# Mutating a minibinder against a JAB domain protein

A tyrosine on one helix of the target, a JAB domain-containing protein from a Thermoprotei archaeon, meets a valine and a phenylalanine of a 68-residue minibinder and hydrogen-bonds to its backbone.

Target: MSKYRSSEIKVKVLEVARKLAKMPKDSEYAVVIFEDGYITPVMTQHFRARAIVPLRSHKHGFTVAIAHTHPLPRTTPSLADLRALFAMAIHNTPVYLATVYRGKDEITITLYTATRRIDPAEIRSILQDAYVYEVLHVYRGSRISEKQVREQHIALQKYGIKIERYRIKPGH

Starting binder: MKKMTPKEIADRIVKALDEVKADGSPKNKEKLREVLEDGRDNLNASPKNTPVMRFLKHFIKKQLKKLQ

Predicted complex (target, then binder):
Amino acid sequence: MSKYRSSEIKVKVLEVARKLAKMPKDSEYAVVIFEDGYITPVMTQHFRARAIVPLRSHKHGFTVAIAHTHPLPRTTPSLADLRALFAMAIHNTPVYLATVYRGKDEITITLYTATRRIDPAEIRSILQDAYVYEVLHVYRGSRISEKQVREQHIALQKYGIKIERYRIKPGH
Amino acid sequence: MKKMTPKEIADRIVKALDEVKADGSPKNKEKLREVLEDGRDNLNASPKNTPVMRFLKHFIKKQLKKLQ
């Protein structure tokens, strides 16, 4: 079973994310890339609440990248996103999670990279923080300032989670 | 004062908010105020001031203003 180089996987997951950005907004979509470079067909879920994606294929090996659409701009990774990222990181590093927000006037792709395996105690702490943001921001509509988003991202980066954002202007 | 994690504080607040939404009685609103104040005091007593803790403090402050 052959493996792709990490830089090739990063390029592929971003290419897939750009393709998902162009798909109909009435649905949510996900794609997985396995360690041998195989890219799944688009998985479509109408009125989606949770991402359930394979983390391993008997034929293709472990998942090393996920791309999925998100109905709202995320200021933090969701609890589900972090769980998936950490699960991938058990077997490979780096691993990639790309989220795609398809806004009215802008498209934002956020790429989360786990650059190293993360200690279980740190995982618990990160997931507890994500839970607080999820229940108060996402479900209760509390606004998070741009300063809070930046501080939050800096905190995640201390654990080896790299965060990159790509804004796509209409017509590109 | 019992030490609480941000997750425990958020869970108690959400429960109290849901109770007020279901029944906006003065009793339930006073319970919500007490939960919010306990959470605020717990966070302020901590030597840590992480980004999630600052977000939670801000949320509590806004909710207390809504109550009075």
């Amino acid at each position: 079973m052959s493996k792709y180089r990490s830089s090739e996987i990063k390029v592929k997951v971003l290419e897939v994310a750009r393709k998902l950005a162009k798909m109909p907004k009435d649905s949510e979509y996900a794609v997985v890339i396995f360690e041998d470079g195989y890219i799944t067909p688009v998985m479509t879920q109408h009125f989606r609440a949770r991402a359930i994606v394979p983390l391993r294929s008997h034929k293709h090996g472990f998942t090393v990248a996920i791309a999925h659409t998100h109905p709202l701009p995320r200021t933090t990774p969701s609890l589900a996103d972090l769980r998936a990222l950490f699960a991938m990181a058990i077997h490979n590093t780096p691993v990639y999670l790309a989220t795609v927000y398809r806004g009215k006037d802008e498209i934002t792709i956020t790429l989360y990279t786990a650059t190293r395996r993360i200690d279980p105690a740190e995982i618990r702490s990160i997931l507890q923080d994500a839970y607080v943001y999820e229940v108060l921001h996402v479900y209760r509509g509390s606004r998070i300032s741009e300063k809070q988003v930046r501080e939050q991202h800096i905190a995640l980066q201390k654990y080896g989670i790299k965060i990159e954002r790509y804004r796509i202007k209409p017509g590109h | 004062m019992k030490k609480m994690t941000p997750k425990e504080i958020a869970d108690r607040i959400v429960k109290a908010l849901d109770e007020v939404k279901a029944d906006g009685s003065p009793k339930n609103k006073e319970k919500l105020r007490e939960v919010l104040e306990d959470g605020r005091d717990n966070l302020n007593a901590s030597p840590k001031n992480t980004p999630v803790m600052r977000f939670l403090k801000h949320f509590i402050k806004k909710q207390l203003k809504k109550l009075q």

That tyrosine is Y133. Here, residues numbered above 68 belong to the target, and the rest to the binder, which docks through helices 1 and 3. All structures and outcomes come from comparing computed models of the interface, not from measurement. Each design mutates the running best, initially the starting binder.

## 1. K7->L

K7, in helix 1, rests against target Y131. Is K7->L a predicted upgrade over the running best for binding?

Result: No, it's a large downgrade. The binder has no reliable placement, so contacts cannot explain the loss. A branched, wholly nonpolar side chain may suit this spot poorly.

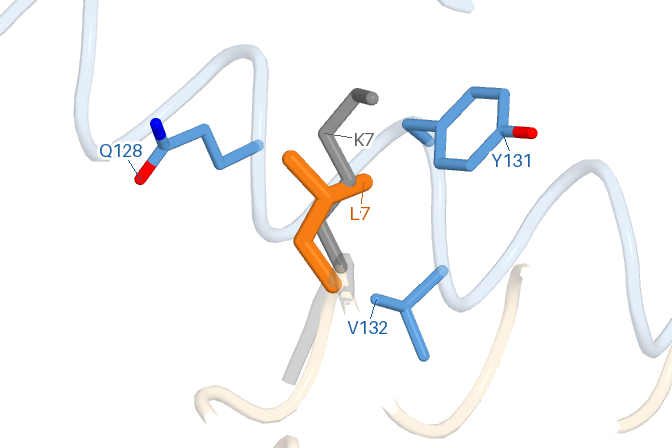
K7->L, with the old side chain gray, the new one orange, and target Q128, Y131 and V132 blue. In every panel, a dashed line is a polar contact in that particular model; the description keeps to bonds found in a majority of the models.

## 2. A10->V

A10, in helix 1, touches target V132. Is predicted binding preserved, improved, or reduced following A10->V?

Result: Improved. V10 packs against Y131 and L136, and binder L56 also reaches L136. The extra methyl groups probably fill spare room on this hydrophobic face. The mutation is carried forward.

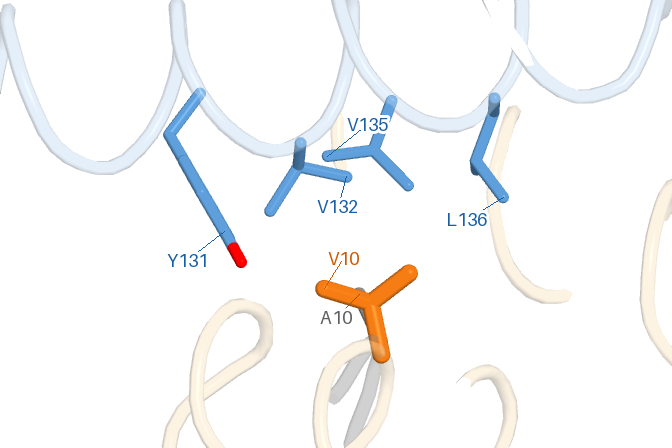
A10->V beside target Y131, V132, V135 and L136.

## 3. V10->I

V10 now lies against target Y131 and L136. Is V10->I harmful or helpful to the modelled complex?

Result: Very harmful. I10 keeps those partners and adds V135, so the contacts alone do not explain the drop. The space may fit valine but be too tight for anything longer. V10 stays.

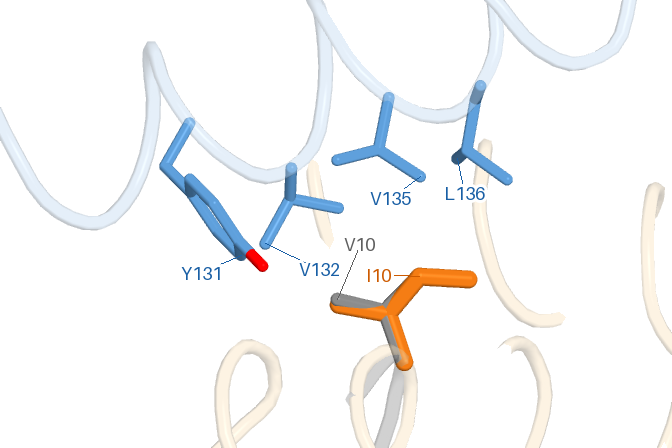
V10->I beside target Y131, V132, V135 and L136.

## 4. P51->L

P51, in helix 3, leans on target E151. Is P51->L an upgrade for predicted binding?

Result: No, it's a steep downgrade. No trustworthy docking arrangement emerges. Proline's compact, rigid ring may shape this early part of the helix in a way leucine cannot.

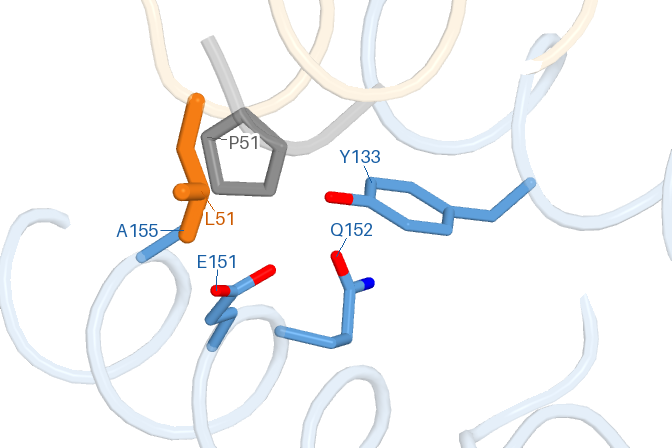
P51->L near target Y133, E151, Q152 and A155.

## 5. F55->Y

F55, in helix 3, nestles among target Y133, L136, S142, I144 and Q148. Is computed binding preserved, improved, or reduced following F55->Y?

Result: Improved. Y55 still contacts Y133, L136 and I144, and it hydrogen-bonds to the backbone of S142. The added hydroxyl likely anchors the ring at the polar edge of a hydrophobic pocket. Elsewhere, binder V10 trades Y131 for V132 and V135, L56 leaves L136, and F59 loses a contact with R140. This design becomes the running best.

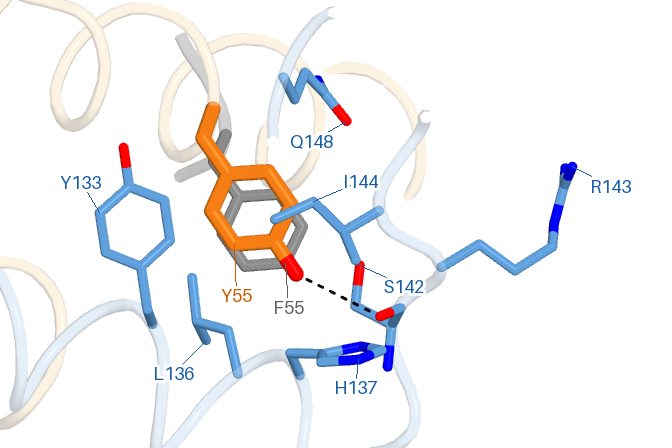
F55->Y among target Y133, L136, S142, I144 and Q148.

## 6. R54->E

R54, in helix 3, forms a salt bridge with target E151. Is R54->E predicted to harm or help the complex?

Result: Harmful. E54 finds no lasting partner on the target. Reversing the charge removes the bridge and probably adds repulsion from E151.

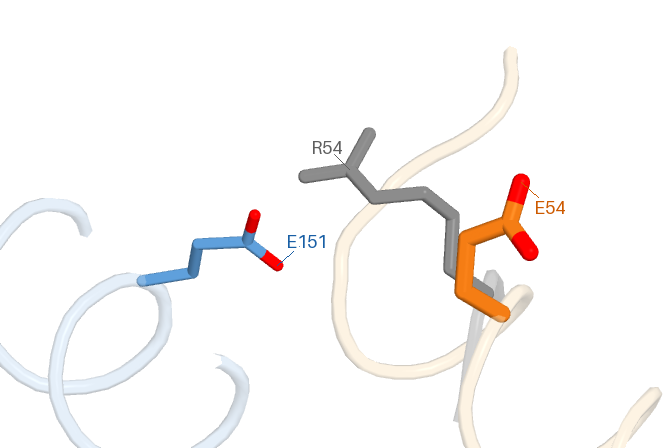
R54->E opposite target E151.

## 7. Y55->I

Y55 sits against target Y133, L136 and I144 while bonding to the S142 backbone. Is Y55->I an expected upgrade for binding?

Result: No, it's a major downgrade. I55 touches only Y133 and Q148, and the hydrogen bond is gone. In helix 1, D18 swaps its salt bridge with R140 for a hydrogen bond to Y139, which V14 now also touches. Isoleucine seems too short to replace the ring, perhaps letting the binder shift.

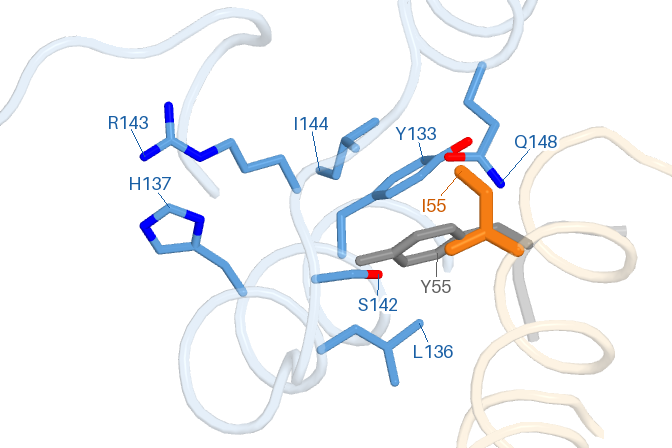
Y55->I among target Y133, L136, S142, I144 and Q148.

## 8. D11->E

D11, in helix 1, both packs against and hydrogen-bonds to target Y131. Is modelled binding preserved, improved, or reduced following D11->E?

Result: Preserved. The longer E11 keeps the packing but loses the hydrogen bond, suggesting that this bond contributes little. With no clear gain, the running best keeps D11.

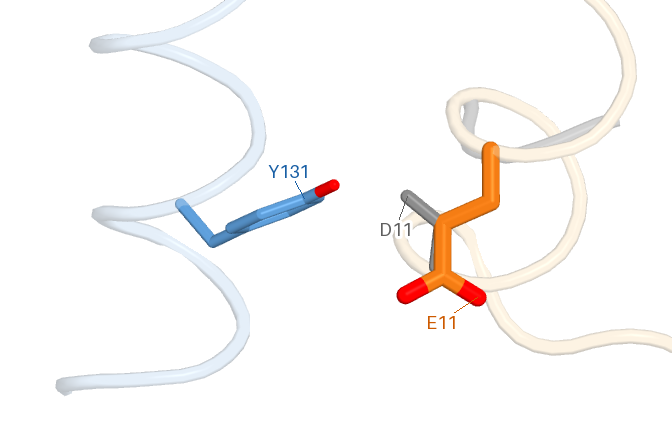
D11->E next to target Y131.

## 9. R54->S

R54 pairs its positive charge with target E151. Is R54->S harmful or helpful to the predicted complex?

Result: Neither; roughly neutral. S54 makes no persistent target contact, while binder Y55 gains a hydrogen bond to the H137 backbone. The salt bridge may be dispensable, or the new bond may offset its loss. Either way, glutamate's penalty probably reflects more than a missing bridge. R54 stays.

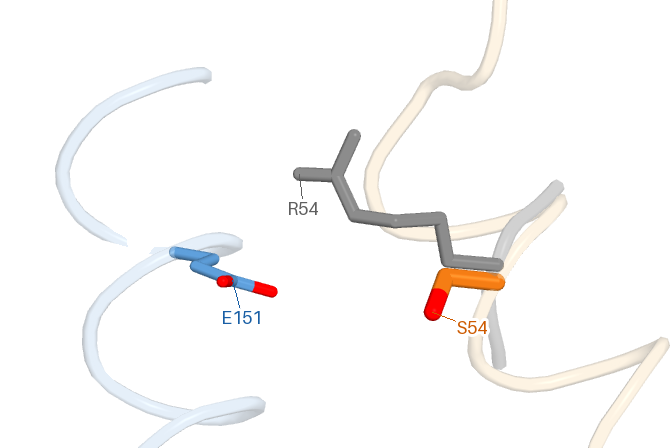
R54->S opposite target E151.

## 10. R54->H

The long R54 side chain still bridges to target E151. Is R54->H a computed upgrade over the running best for binding?

Result: No, it's a large downgrade. H54 only grazes E151. Binder V10 exchanges V135 for Y131, and F59 gains R140. Since serine is tolerated, the lost bridge is an unlikely sole cause. A stiff ring may fit awkwardly here, though the contacts leave the size of the drop unexplained.

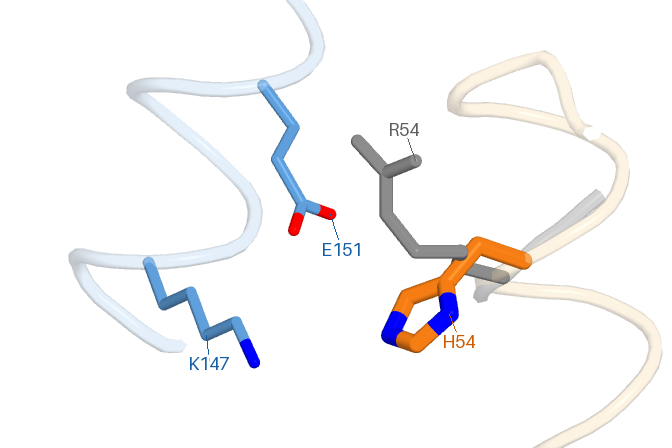
R54->H near target K147 and E151.

## 11. F59->V

F59, in helix 3, covers target L136 and S142. Is predicted binding preserved, improved, or reduced following F59->V?

Result: Greatly reduced. The binder cannot be placed with confidence. Valine probably lacks the reach to cover L136, and its branching next to the backbone is less favorable in a helix.

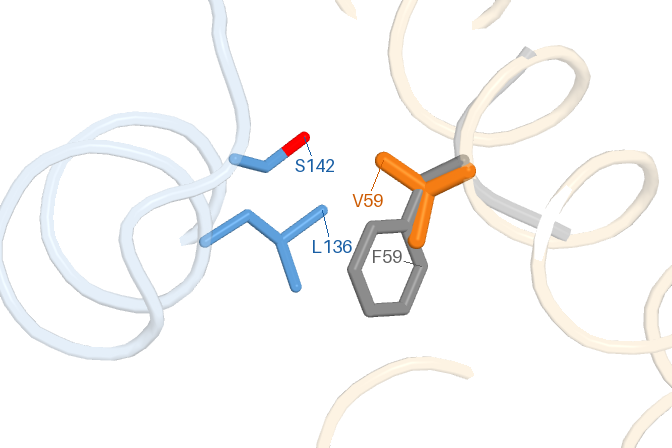
F59->V laid onto the earlier design's pose, with target L136 and S142.

## 12. F59->T

F59 presents a broad nonpolar ring to target L136 and S142. Is F59->T harmful or helpful to the computed complex?

Result: Very harmful. The docking is again uncertain. Threonine resembles valine in shape, and its hydroxyl brings no rescue, which suggests that size and shape are the problem.

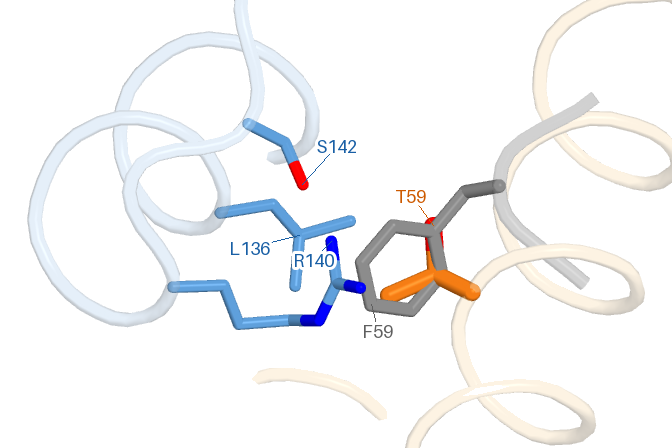
F59->T near target L136, R140 and S142.

## 13. V52->W

V52, in helix 3, tucks against target D129, V132 and Y133, and its backbone hydrogen-bonds to Y133. Is V52->W a predicted upgrade for binding?

Result: No, it's a severe downgrade. W52 keeps D129 but loses V132 and Y133, hydrogen bond included, and meets Q152, A155 and L156 instead. Binder P51 also gains Q152 and A155, and L56 gains V132. The bulky indole apparently cannot fit valine's niche, and the new contacts do not compensate.

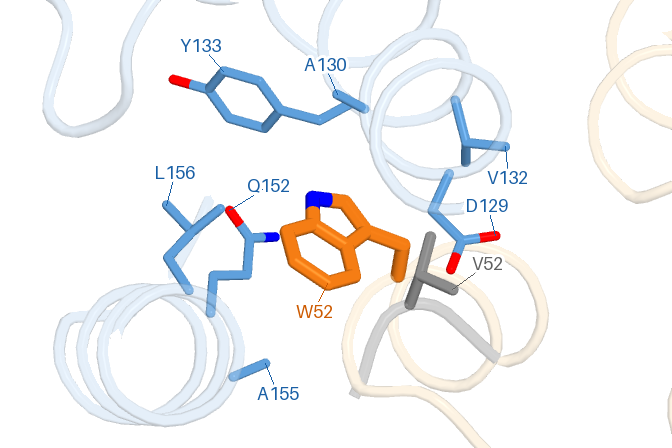
V52->W among target D129, V132, Y133, Q152, A155 and L156.

## 14. V52->D

V52 offers an uncharged surface to target D129, V132 and Y133. Is expected binding preserved, improved, or reduced following V52->D?

Result: Sharply reduced. The model yields no dependable complex. Aspartate is close to valine in size, but it would likely bury a negative charge beside nonpolar V132 and acidic D129.

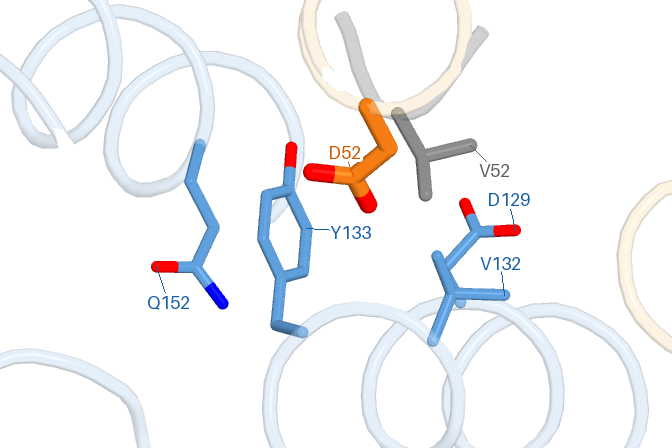
V52->D laid onto the earlier design's pose, with target D129, V132, Y133 and Q152.

## 15. H58->Q

H58, in helix 3, has no consistent contact with the target. Is H58->Q harmful or helpful to the modelled complex?

Result: Helpful. Q58 hydrogen-bonds to Q148 and to the backbone of R143. Glutamine's flexible side chain ends in an amide that can both donate and accept, probably letting it engage polar groups that histidine misses. The mutation joins the running best.

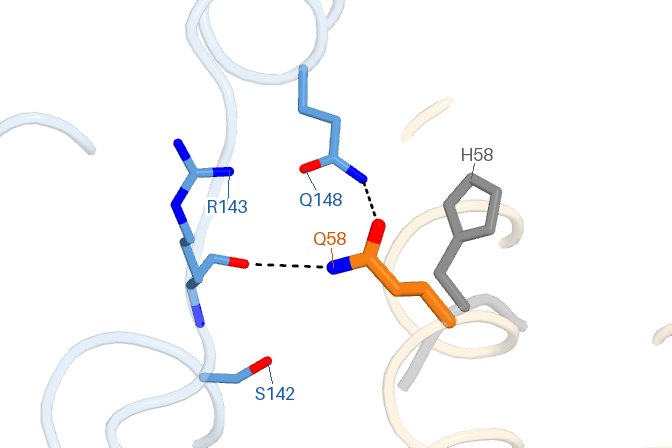
H58->Q near target S142, R143 and Q148.

## 16. Y55->F

Y55 contacts target Y133, L136 and I144 and bonds to the S142 backbone. With Q58 in place, is Y55->F an upgrade for computed binding?

Result: No, it's a downgrade. F55 keeps the ring's partners and also touches H137, S142 and R143, but the hydrogen bond disappears, as does the one from Q58 to the R143 backbone. The hydroxyl may therefore help align both binder residues with this target loop.

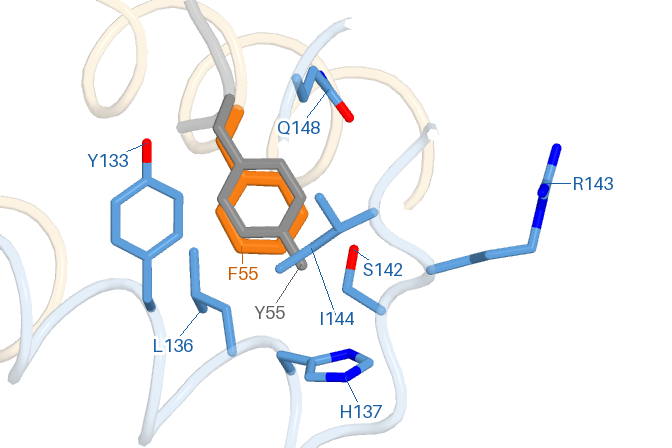
Y55->F among target Y133, L136, H137, S142, R143 and I144.

## 17. K7->Y

K7 lies along target Y131. Is predicted binding preserved, improved, or reduced following K7->Y?

Result: Preserved. Y7 contacts Q128 and Y131. Binder V10 regains Y131, while D11 loses both its packing and its hydrogen bond there, so gains and losses may cancel. Unlike leucine, tyrosine and lysine both combine length with a polar tip, which could be why they suit this spot. K7 stays.

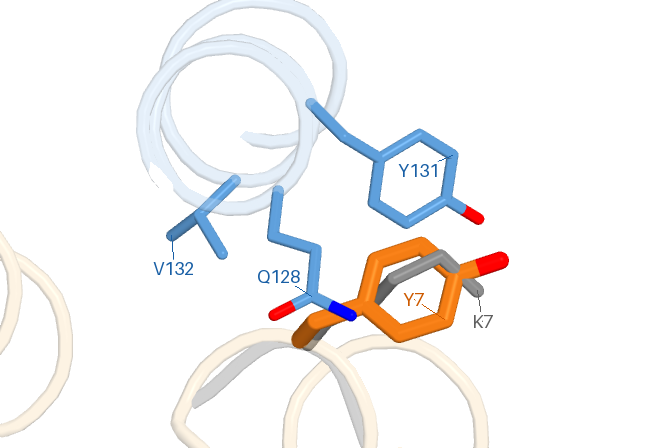
K7->Y beside target Q128, Y131 and V132.

## 18. F59->V

In the running best, F59 now touches target R140 as well as L136 and S142. With Q58 next door, is F59->V harmful or helpful to the predicted complex?

Result: Very harmful. This time the binder can be placed, but V59 reaches only L136. Q58 apparently cannot make up for the ring's lost coverage, and F59 stays.

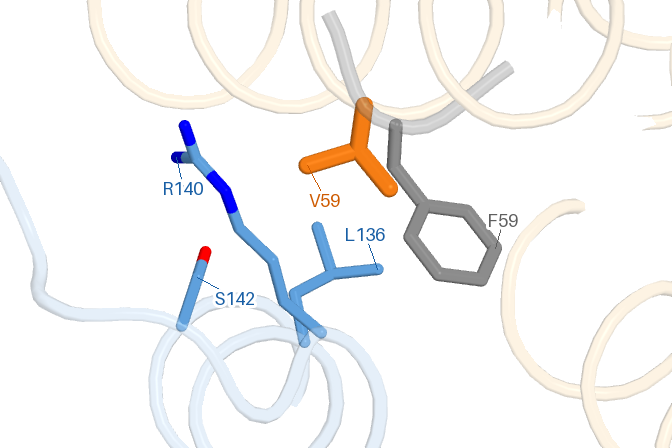
F59->V near target L136, R140 and S142.

## What this target wants from a binder

The overall best design carries A10->V + F55->Y + H58->Q. It is predicted to bind far better than the starting binder, and its interface is modelled with confidence.

Final binder: MKKMTPKEIVDRIVKALDEVKADGSPKNKEKLREVLEDGRDNLNASPKNTPVMRYLKQFIKKQLKKLQ

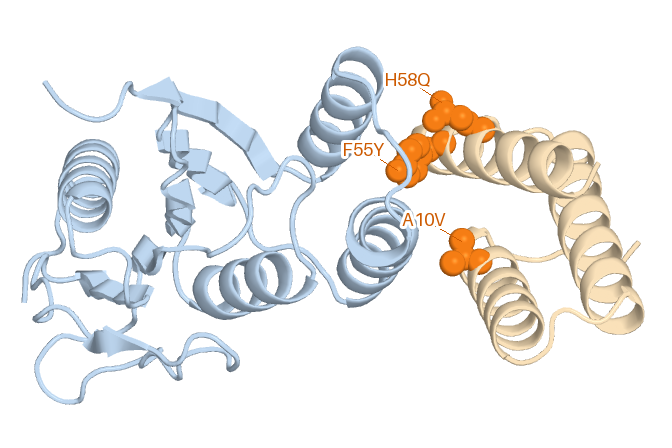
The whole final complex, with the target pale blue, the binder pale orange, and side chains that differ from the start as orange spheres.

The predictions favor closely fitted hydrophobic side chains over target V132, Y133 and L136: valines at binder positions 10 and 52, and aromatic rings at 55 and 59. Beside this core, they favor hydrogen bonds to the backbone of the target loop, from Y55 to S142 and from Q58 to R143, with Q58 also engaging Q148. Proline is preferred to leucine at 51.

The models allow some freedom elsewhere: lysine or tyrosine at 7, aspartate or glutamate at 11, and arginine or serine at 54. They disfavor leucine at 7, isoleucine at 10 or 55, great bulk or negative charge at 52, glutamate or histidine at 54, and small branched side chains at 59.